The target was an RloB-like protein from bacteria. The site of interest spanned a stretch of helices, a neighboring strand and several loops, and mixed charged side chains with aliphatic and aromatic ones. The binder was a 69-residue miniprotein. Nothing here was measured in an experiment: all structures and binding effects are computational predictions.

Target sequence: MMNKKTKPSIQIWCEGKTEEDYFNSLFKYLNYDNVKIDVKNLKNNNSYKNILYGIEKALYIDKLIIVMDLDRAKHDTNELKNLEKLIKHIKKSQDKYLFLTLDDFEDWLRFHFVDNSKNNKTNFYRNLGYSDNKNFKSSTNDLYSQILNKGVCIENAEKYFCNIAVFCNKQCEIDKIR

Starting binder sequence: GEKNSYMIKVEVEEDVDEDELKKEAEKIAKKVIEEKGIKDKDGAVILPFLNDDYFLAIYSKGKLHVIKA

In the starting model, binder Val45, Leu47 and Leu56 covered target Leu70 and Leu102, while binder Ile58, His65 and Ile67 lay along the helical surface around target Leu80 and Ile87. Binder Ser5 hydrogen-bonded to target Asp103. Each new design was built from the best one so far, the working design, and compared with it.

Carrying E2Q + S60Q, the binder was predicted to bind better than the starting design. Ser60, on the binder's third strand, had only grazed the target. The longer glutamine lay against target residues Lys74 through Thr77 and hydrogen-bonded to the Thr77 side chain and the backbone of Ala73, Asp76 and Thr77. An amide can both donate and accept hydrogen bonds, which suits exposed backbone. E2Q also removed a negative charge near target Asp71, so either mutation may have helped. This became the working design.

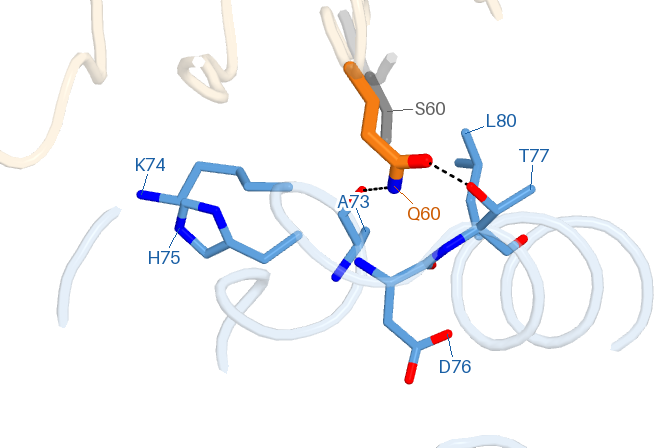
S60Q near target Ala73, Lys74, Asp76 and Thr77, with the old side chain in gray, the new one in orange and target residues in blue. Dashes in these pictures mark polar contacts in a single prediction; the text goes by what most predictions agree on, which may be fewer bonds.

The Q2E + G43A + I46Y mutant was expected to bind far less avidly than the working design. Binder Gln2 and Ile46 had made no lasting contact, and Gly43, on the second strand, had only brushed target Lys74 and His75. The mutant could not be placed reliably on the target, so no new contacts were available to explain the drop.

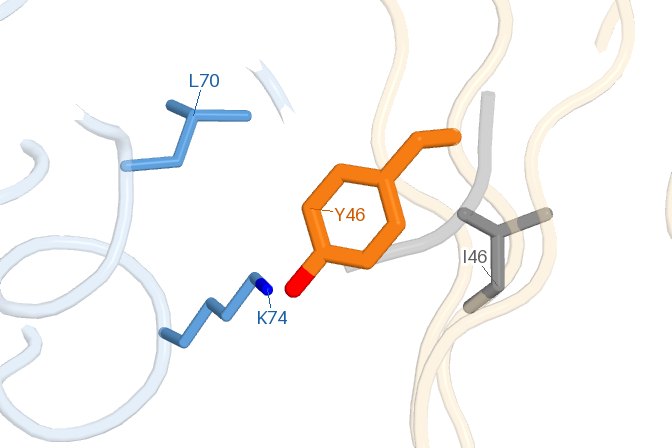
I46Y with target Leu70 and Lys74.

The Q2E + I46Y variant's predicted binding fell far below that of the working design. Its placement was again uncertain, showing that the failure did not require G43A. The restored charge and the bulky tyrosine could not be judged separately, and the working design stayed as it was.

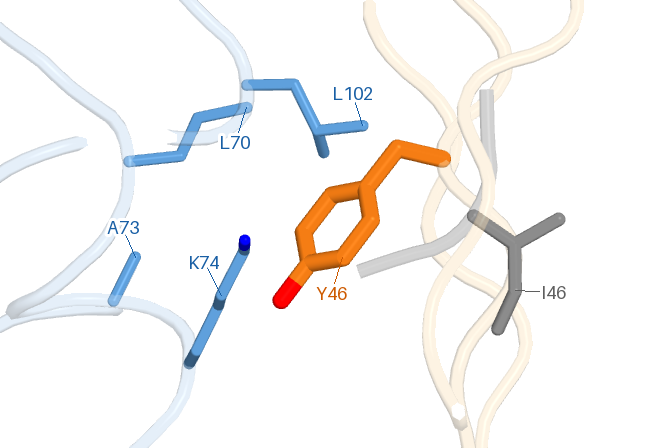
I46Y with target Leu70, Ala73, Lys74 and Leu102.

With M7P + D42N + G43A, the binder was predicted to bind better than the working design. Met7, on the binder's first strand, had touched target Cys168, Lys170 and Gln171. The binder now sat differently, with the compact proline ring against target Leu102 and Phe161, a natural nonpolar pairing. In a binder loop, Asn42 gained what Asp42 had lacked: contact with target Lys74 and His75, including a hydrogen bond to the Lys74 backbone. Binder Ser5 also bonded to Lys74, while Ala43 remained marginal. All three mutations were carried forward, with the credit undivided.

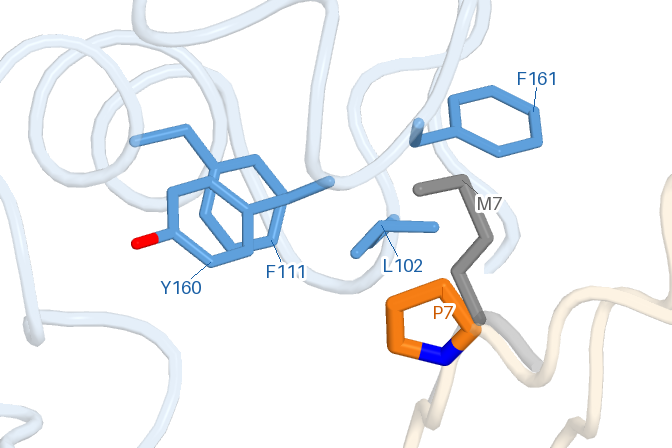
M7P with target Leu102, Phe111, Tyr160 and Phe161, the old binder overlaid on the new pose.

The S5H + A43F mutant was expected to bind much less avidly than the working design. Binder Ser5 had hydrogen-bonded to target Lys74 and Asp103 while touching Leu102, and Ala43 had skimmed Lys74. Rings in place of these small side chains may have crowded the area, though the model gave no dependable arrangement to confirm it.

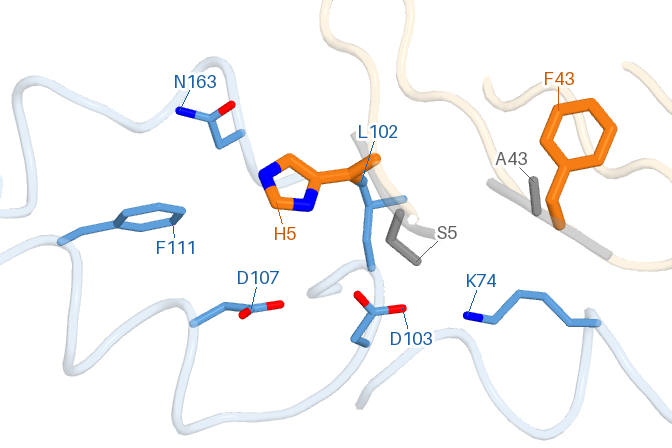
S5H + A43F with target Lys74, Leu102 and Asp103.

The Y59W + A69L variant's computed binding outperformed the working design. At the binder's C-terminus, Ala69 had touched target Ile87, and leucine reached Ile164 as well. A larger aliphatic group between isoleucines plausibly buried more nonpolar surface. Neither tyrosine nor tryptophan at binder position 59 made steady contact, although an indirect effect remained possible. Both mutations joined the working design.

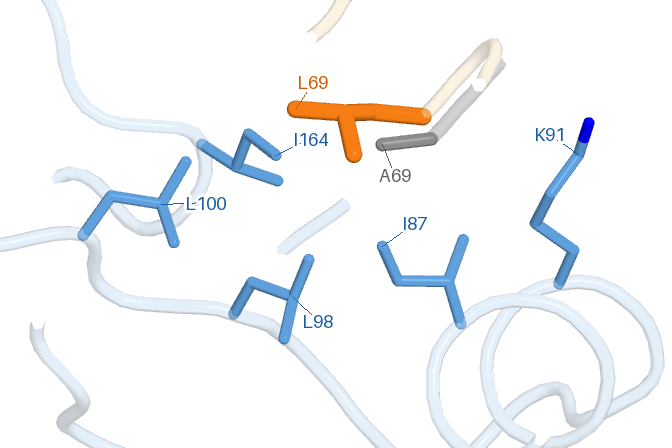
A69L with target Ile87, Leu100 and Ile164.

Carrying S5K + A43G + I46S, the binder was predicted to bind far worse than the working design. Binder Lys5 kept none of the serine's hydrogen bonds to target Lys74 and Asp103, and Ser46 lost the contact that Ile46 had by then formed with target Leu102. Gly43 stayed peripheral, while the binder moved and its Ala44 left Lys74. Polar and hydrophobic contacts had disappeared together, and either loss could have mattered.

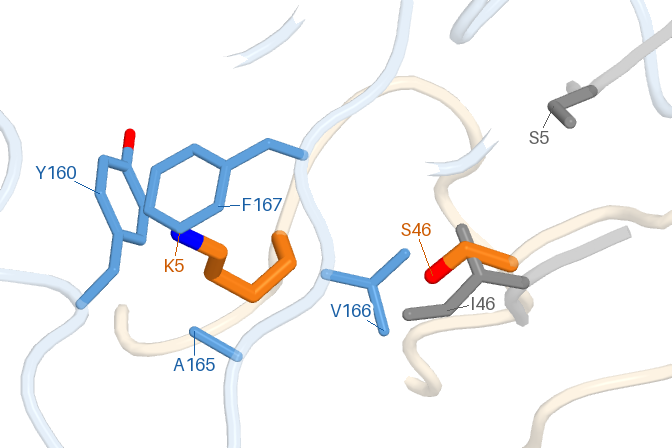
S5K + I46S with target Tyr160, Ala165, Val166 and Phe167, the old binder overlaid on the new pose.

The P7F + L69W mutant was expected to bind less avidly than the working design. Binder Phe7 lost the proline's contact with target Leu102. Trp69 kept target Ile87, exchanged Ile164 for Leu100 and Phe167, and made a backbone hydrogen bond to Lys91, but neighboring binder Lys68 lost its own as the binder repositioned. Larger hydrophobic groups did not add up to a better fit, and the pair was dropped.

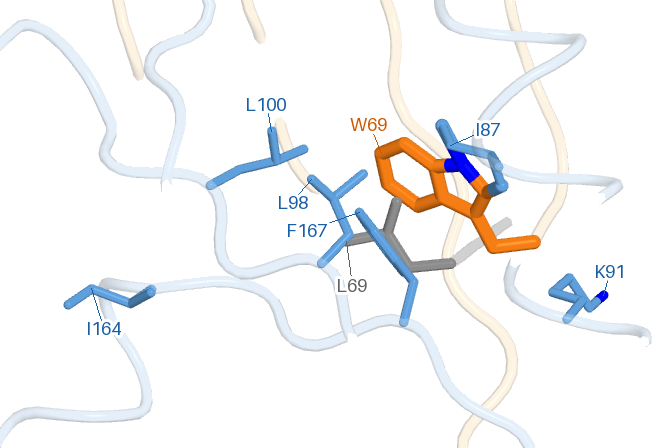
L69W with target Ile87, Lys91, Leu100 and Phe167.

The N42D + I46M + D52Q variant's modelled binding underperformed the working design by a wide margin. Binder Asp42 lost the hydrogen bond to the target Lys74 backbone, perhaps because a carboxylate cannot donate one as an amide can. Met46 did not keep the contact with target Leu102, and position 52 stayed clear of the target. The displaced binder formed a salt bridge from its Lys36 to target Glu173, which evidently did not compensate.

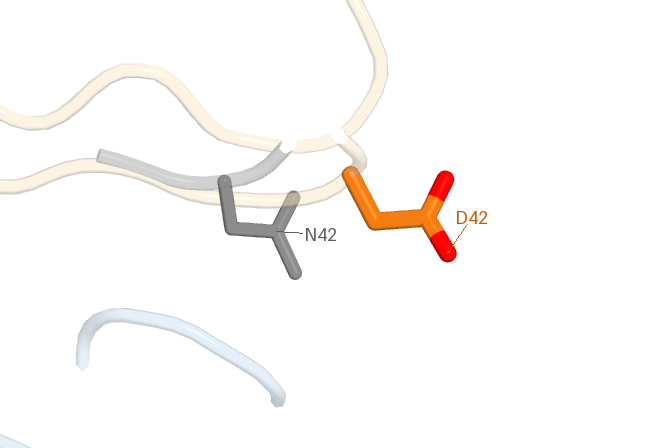
N42D with the old binder overlaid on the new pose and no target residue near enough to draw.

With S5D + A43M + I58T, the binder was predicted to bind far worse than the working design. No trustworthy complex emerged, so any explanation rests on the earlier contacts. Aspartate at binder position 5 would have brought a negative charge beside target Asp103, threonine would have offered target Ala73 and Leu80 less nonpolar surface than Ile58 did, and Met43 would have added bulk near target Lys74.

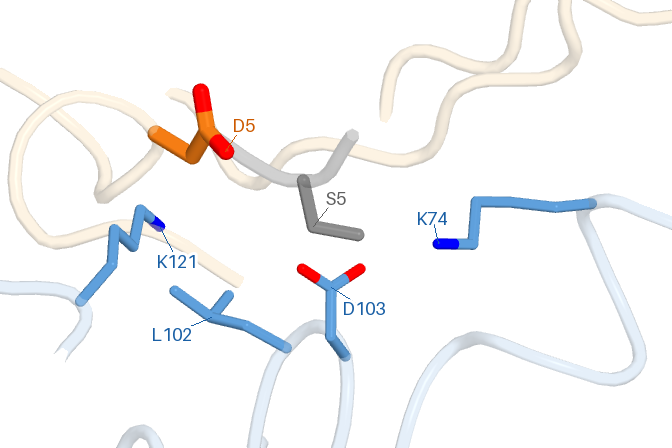
S5D with target Lys74, Leu102, Asp103 and Lys121, the variant overlaid on the earlier design's pose.

The N4D + S5H + A44W mutant was expected to bind far less avidly than the working design. Binder Asp4 formed a salt bridge with target Lys74 but also sat near the like-charged Asp103. His5 traded the serine's hydrogen bonds for one to target Lys170. Ala44 had nestled against target Leu70 and Lys74, whereas Trp44 held neither in the rearranged complex, suggesting that it was too large for that space.

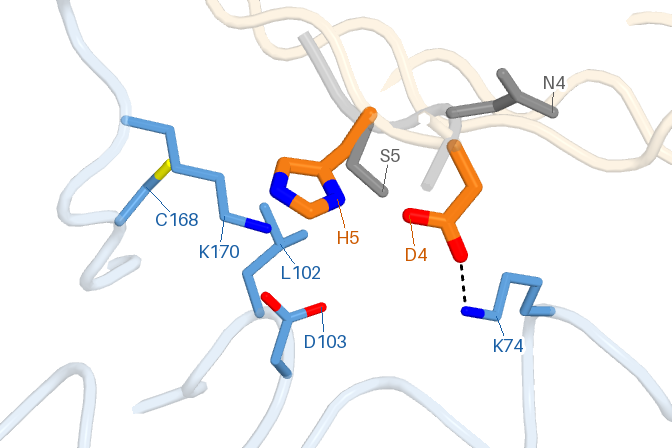
N4D + S5H with target Lys74, Asp103 and Lys170, the old binder overlaid on the new pose.

The D53N + Q60S + I67L variant's predicted binding lagged far behind the working design. Returning binder position 60 to serine erased the hydrogen bonds to target Ala73, Asp76 and Thr77, supporting the idea that glutamine's reach mattered. However, binder Leu67 also lost the isoleucine's contact with target Ile87, keeping only Glu84, and the binder changed position. Residue 53 made no steady contact in either form.

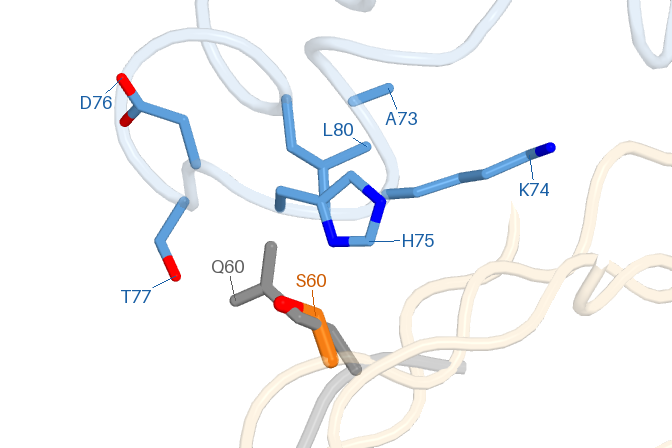
Q60S with target Ala73, Lys74, Asp76 and Thr77.

Carrying K3L + Y54Q + H65V, the binder was predicted to bind much worse than the working design. Binder Lys3 had lain against target Asp103 and formed a salt bridge with Asp104, a role that uncharged leucine could not fill. Gln54 lost both the tyrosine's hydrogen bond to the target Cys162 backbone and its contact with Ile164. Val65 still touched target Leu80, making the other two mutations the likelier causes.

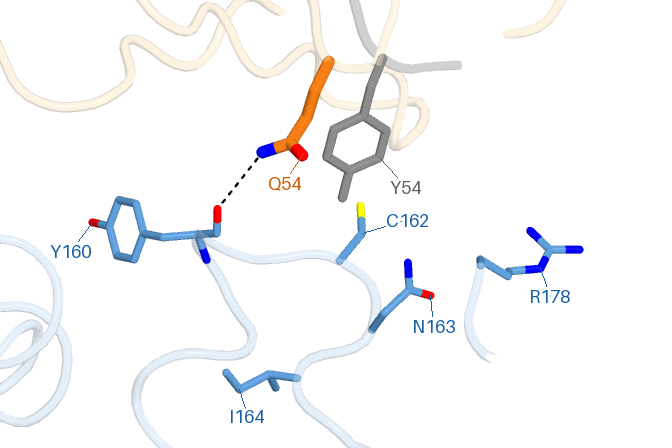
Y54Q with target Tyr160, Cys162 and Ile164.

The Q2E + I28V + I46Y mutant was expected to bind more avidly than the working design. Binder Ile46 had touched target Leu102, while tyrosine reached Leu100 and Phe161, partners well suited to an aromatic ring. Glu2 preserved a backbone hydrogen bond to target Lys74, and Val28, in the binder's helix, had no steady target contact. Q2E + I46Y had failed earlier, so the intervening mutations, or I28V itself, presumably made the difference. This became the working design.

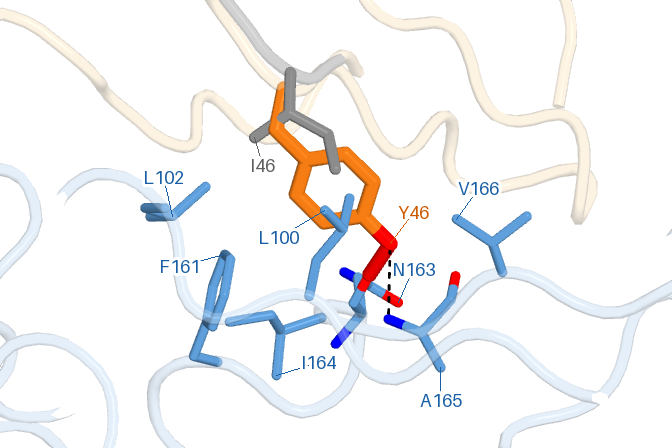
I46Y with target Leu100, Leu102 and Phe161.

The E2T + P7A + L56E variant's computed binding fell well short of the working design. Binder Thr2 kept the backbone bond to target Lys74, but Ala7 only grazed the surface where proline had met target Leu102 and Phe161. Glu56, on the third strand, still lay against target Leu70, putting a charge on a nonpolar partner. Thinner packing and the cost of stripping water from a carboxylate were both plausible causes.

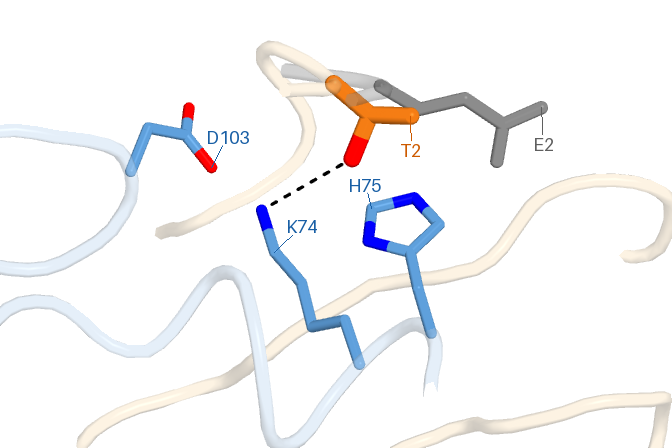
E2T with target Lys74, His75 and Asp103.

With A44V + L56H, the binder was predicted to bind far worse than the working design. Binder Val44 retained target Leu70 and Lys74, and His56 kept Leu70 while adding Leu100. The losses appeared elsewhere: binder Ser5 no longer bonded to Lys74, and Pro7 left target Leu102 and Phe161. New contacts from binder Tyr46 and Tyr54 did not offset them. Extra bulk or polarity around Leu70 may have disturbed the neighboring fit.

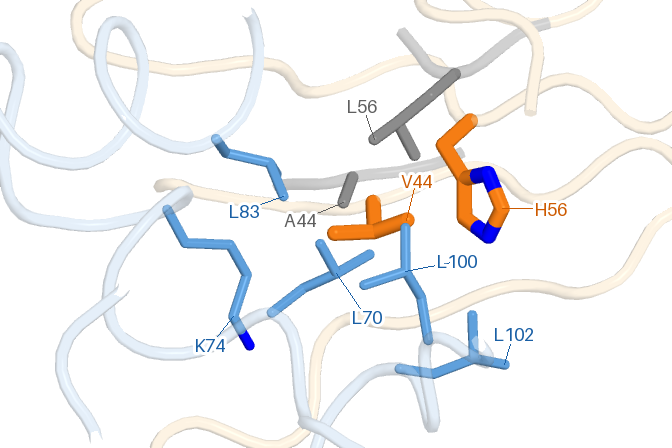
A44V + L56H with target Leu70, Lys74 and Leu100.

The Y6P + K61E + H65S mutant was expected to bind much less avidly than the working design. Binder Ser65 was apparently too small to cover target Leu80 as histidine had. Tyr6 and Lys61 had made only glancing contacts, which vanished, but proline also removed a backbone NH and may have distorted the first strand. In keeping with that, the binder slid, and its Glu2 and Ser5 lost their hydrogen bonds to target Lys74.

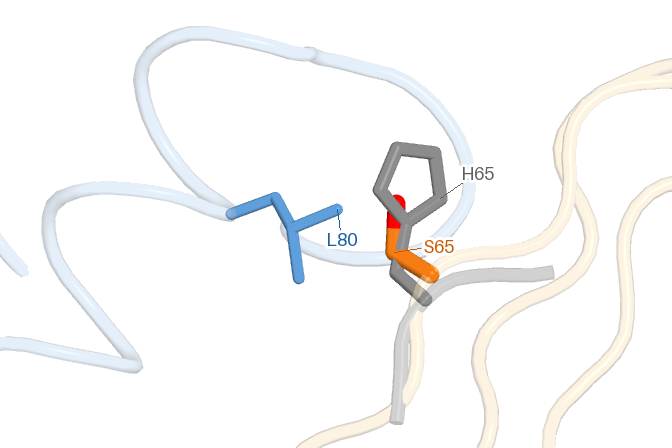
H65S with target Leu80.

The best design overall was the one produced by Q2E + I28V + I46Y. Its interface was modelled with confidence, and it was predicted to bind far better than the starting binder. With position 2 back at glutamate, its net changes were M7P + I28V + D42N + G43A + I46Y + Y59W + S60Q + A69L.

Final binder sequence: GEKNSYPIKVEVEEDVDEDELKKEAEKVAKKVIEEKGIKDKNAAVYLPFLNDDYFLAIWQKGKLHVIKL

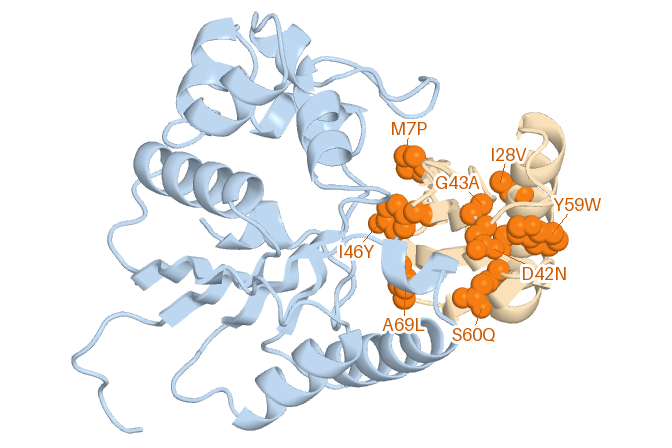
The whole final complex, with the target in pale blue, the binder in pale orange and side chains that differ from the start as orange spheres.

Because mutations came in groups, the preferences at single positions remain inferences. The predictions favored neutral hydrogen-bonding side chains around target Ala73 through Thr77, supplied by binder Asn42 and Gln60. They also favored a small hydroxyl at binder position 5, bridging target Lys74 and Asp103, and a positive charge at position 3, facing Asp104.

On the nonpolar surface, they favored closely fitting shapes: binder Pro7 against target Leu102 and Phe161, Tyr46 against Leu100 and Phe161 once the other mutations were in place, and Ala44 and Leu56 against Leu70. Binder Ile58 and His65 covered target Leu80, while Ile67 and Leu69 covered Ile87.

The predictions argued against replacing binder Ser5, placing large side chains at positions 43 or 44, putting polar groups at 56, or shortening Gln60. Above all, they favored keeping the hydrogen bonds around target Lys74 together with the packing around Leu102 and Phe161, since new contacts elsewhere repeatedly failed to make up for losing them.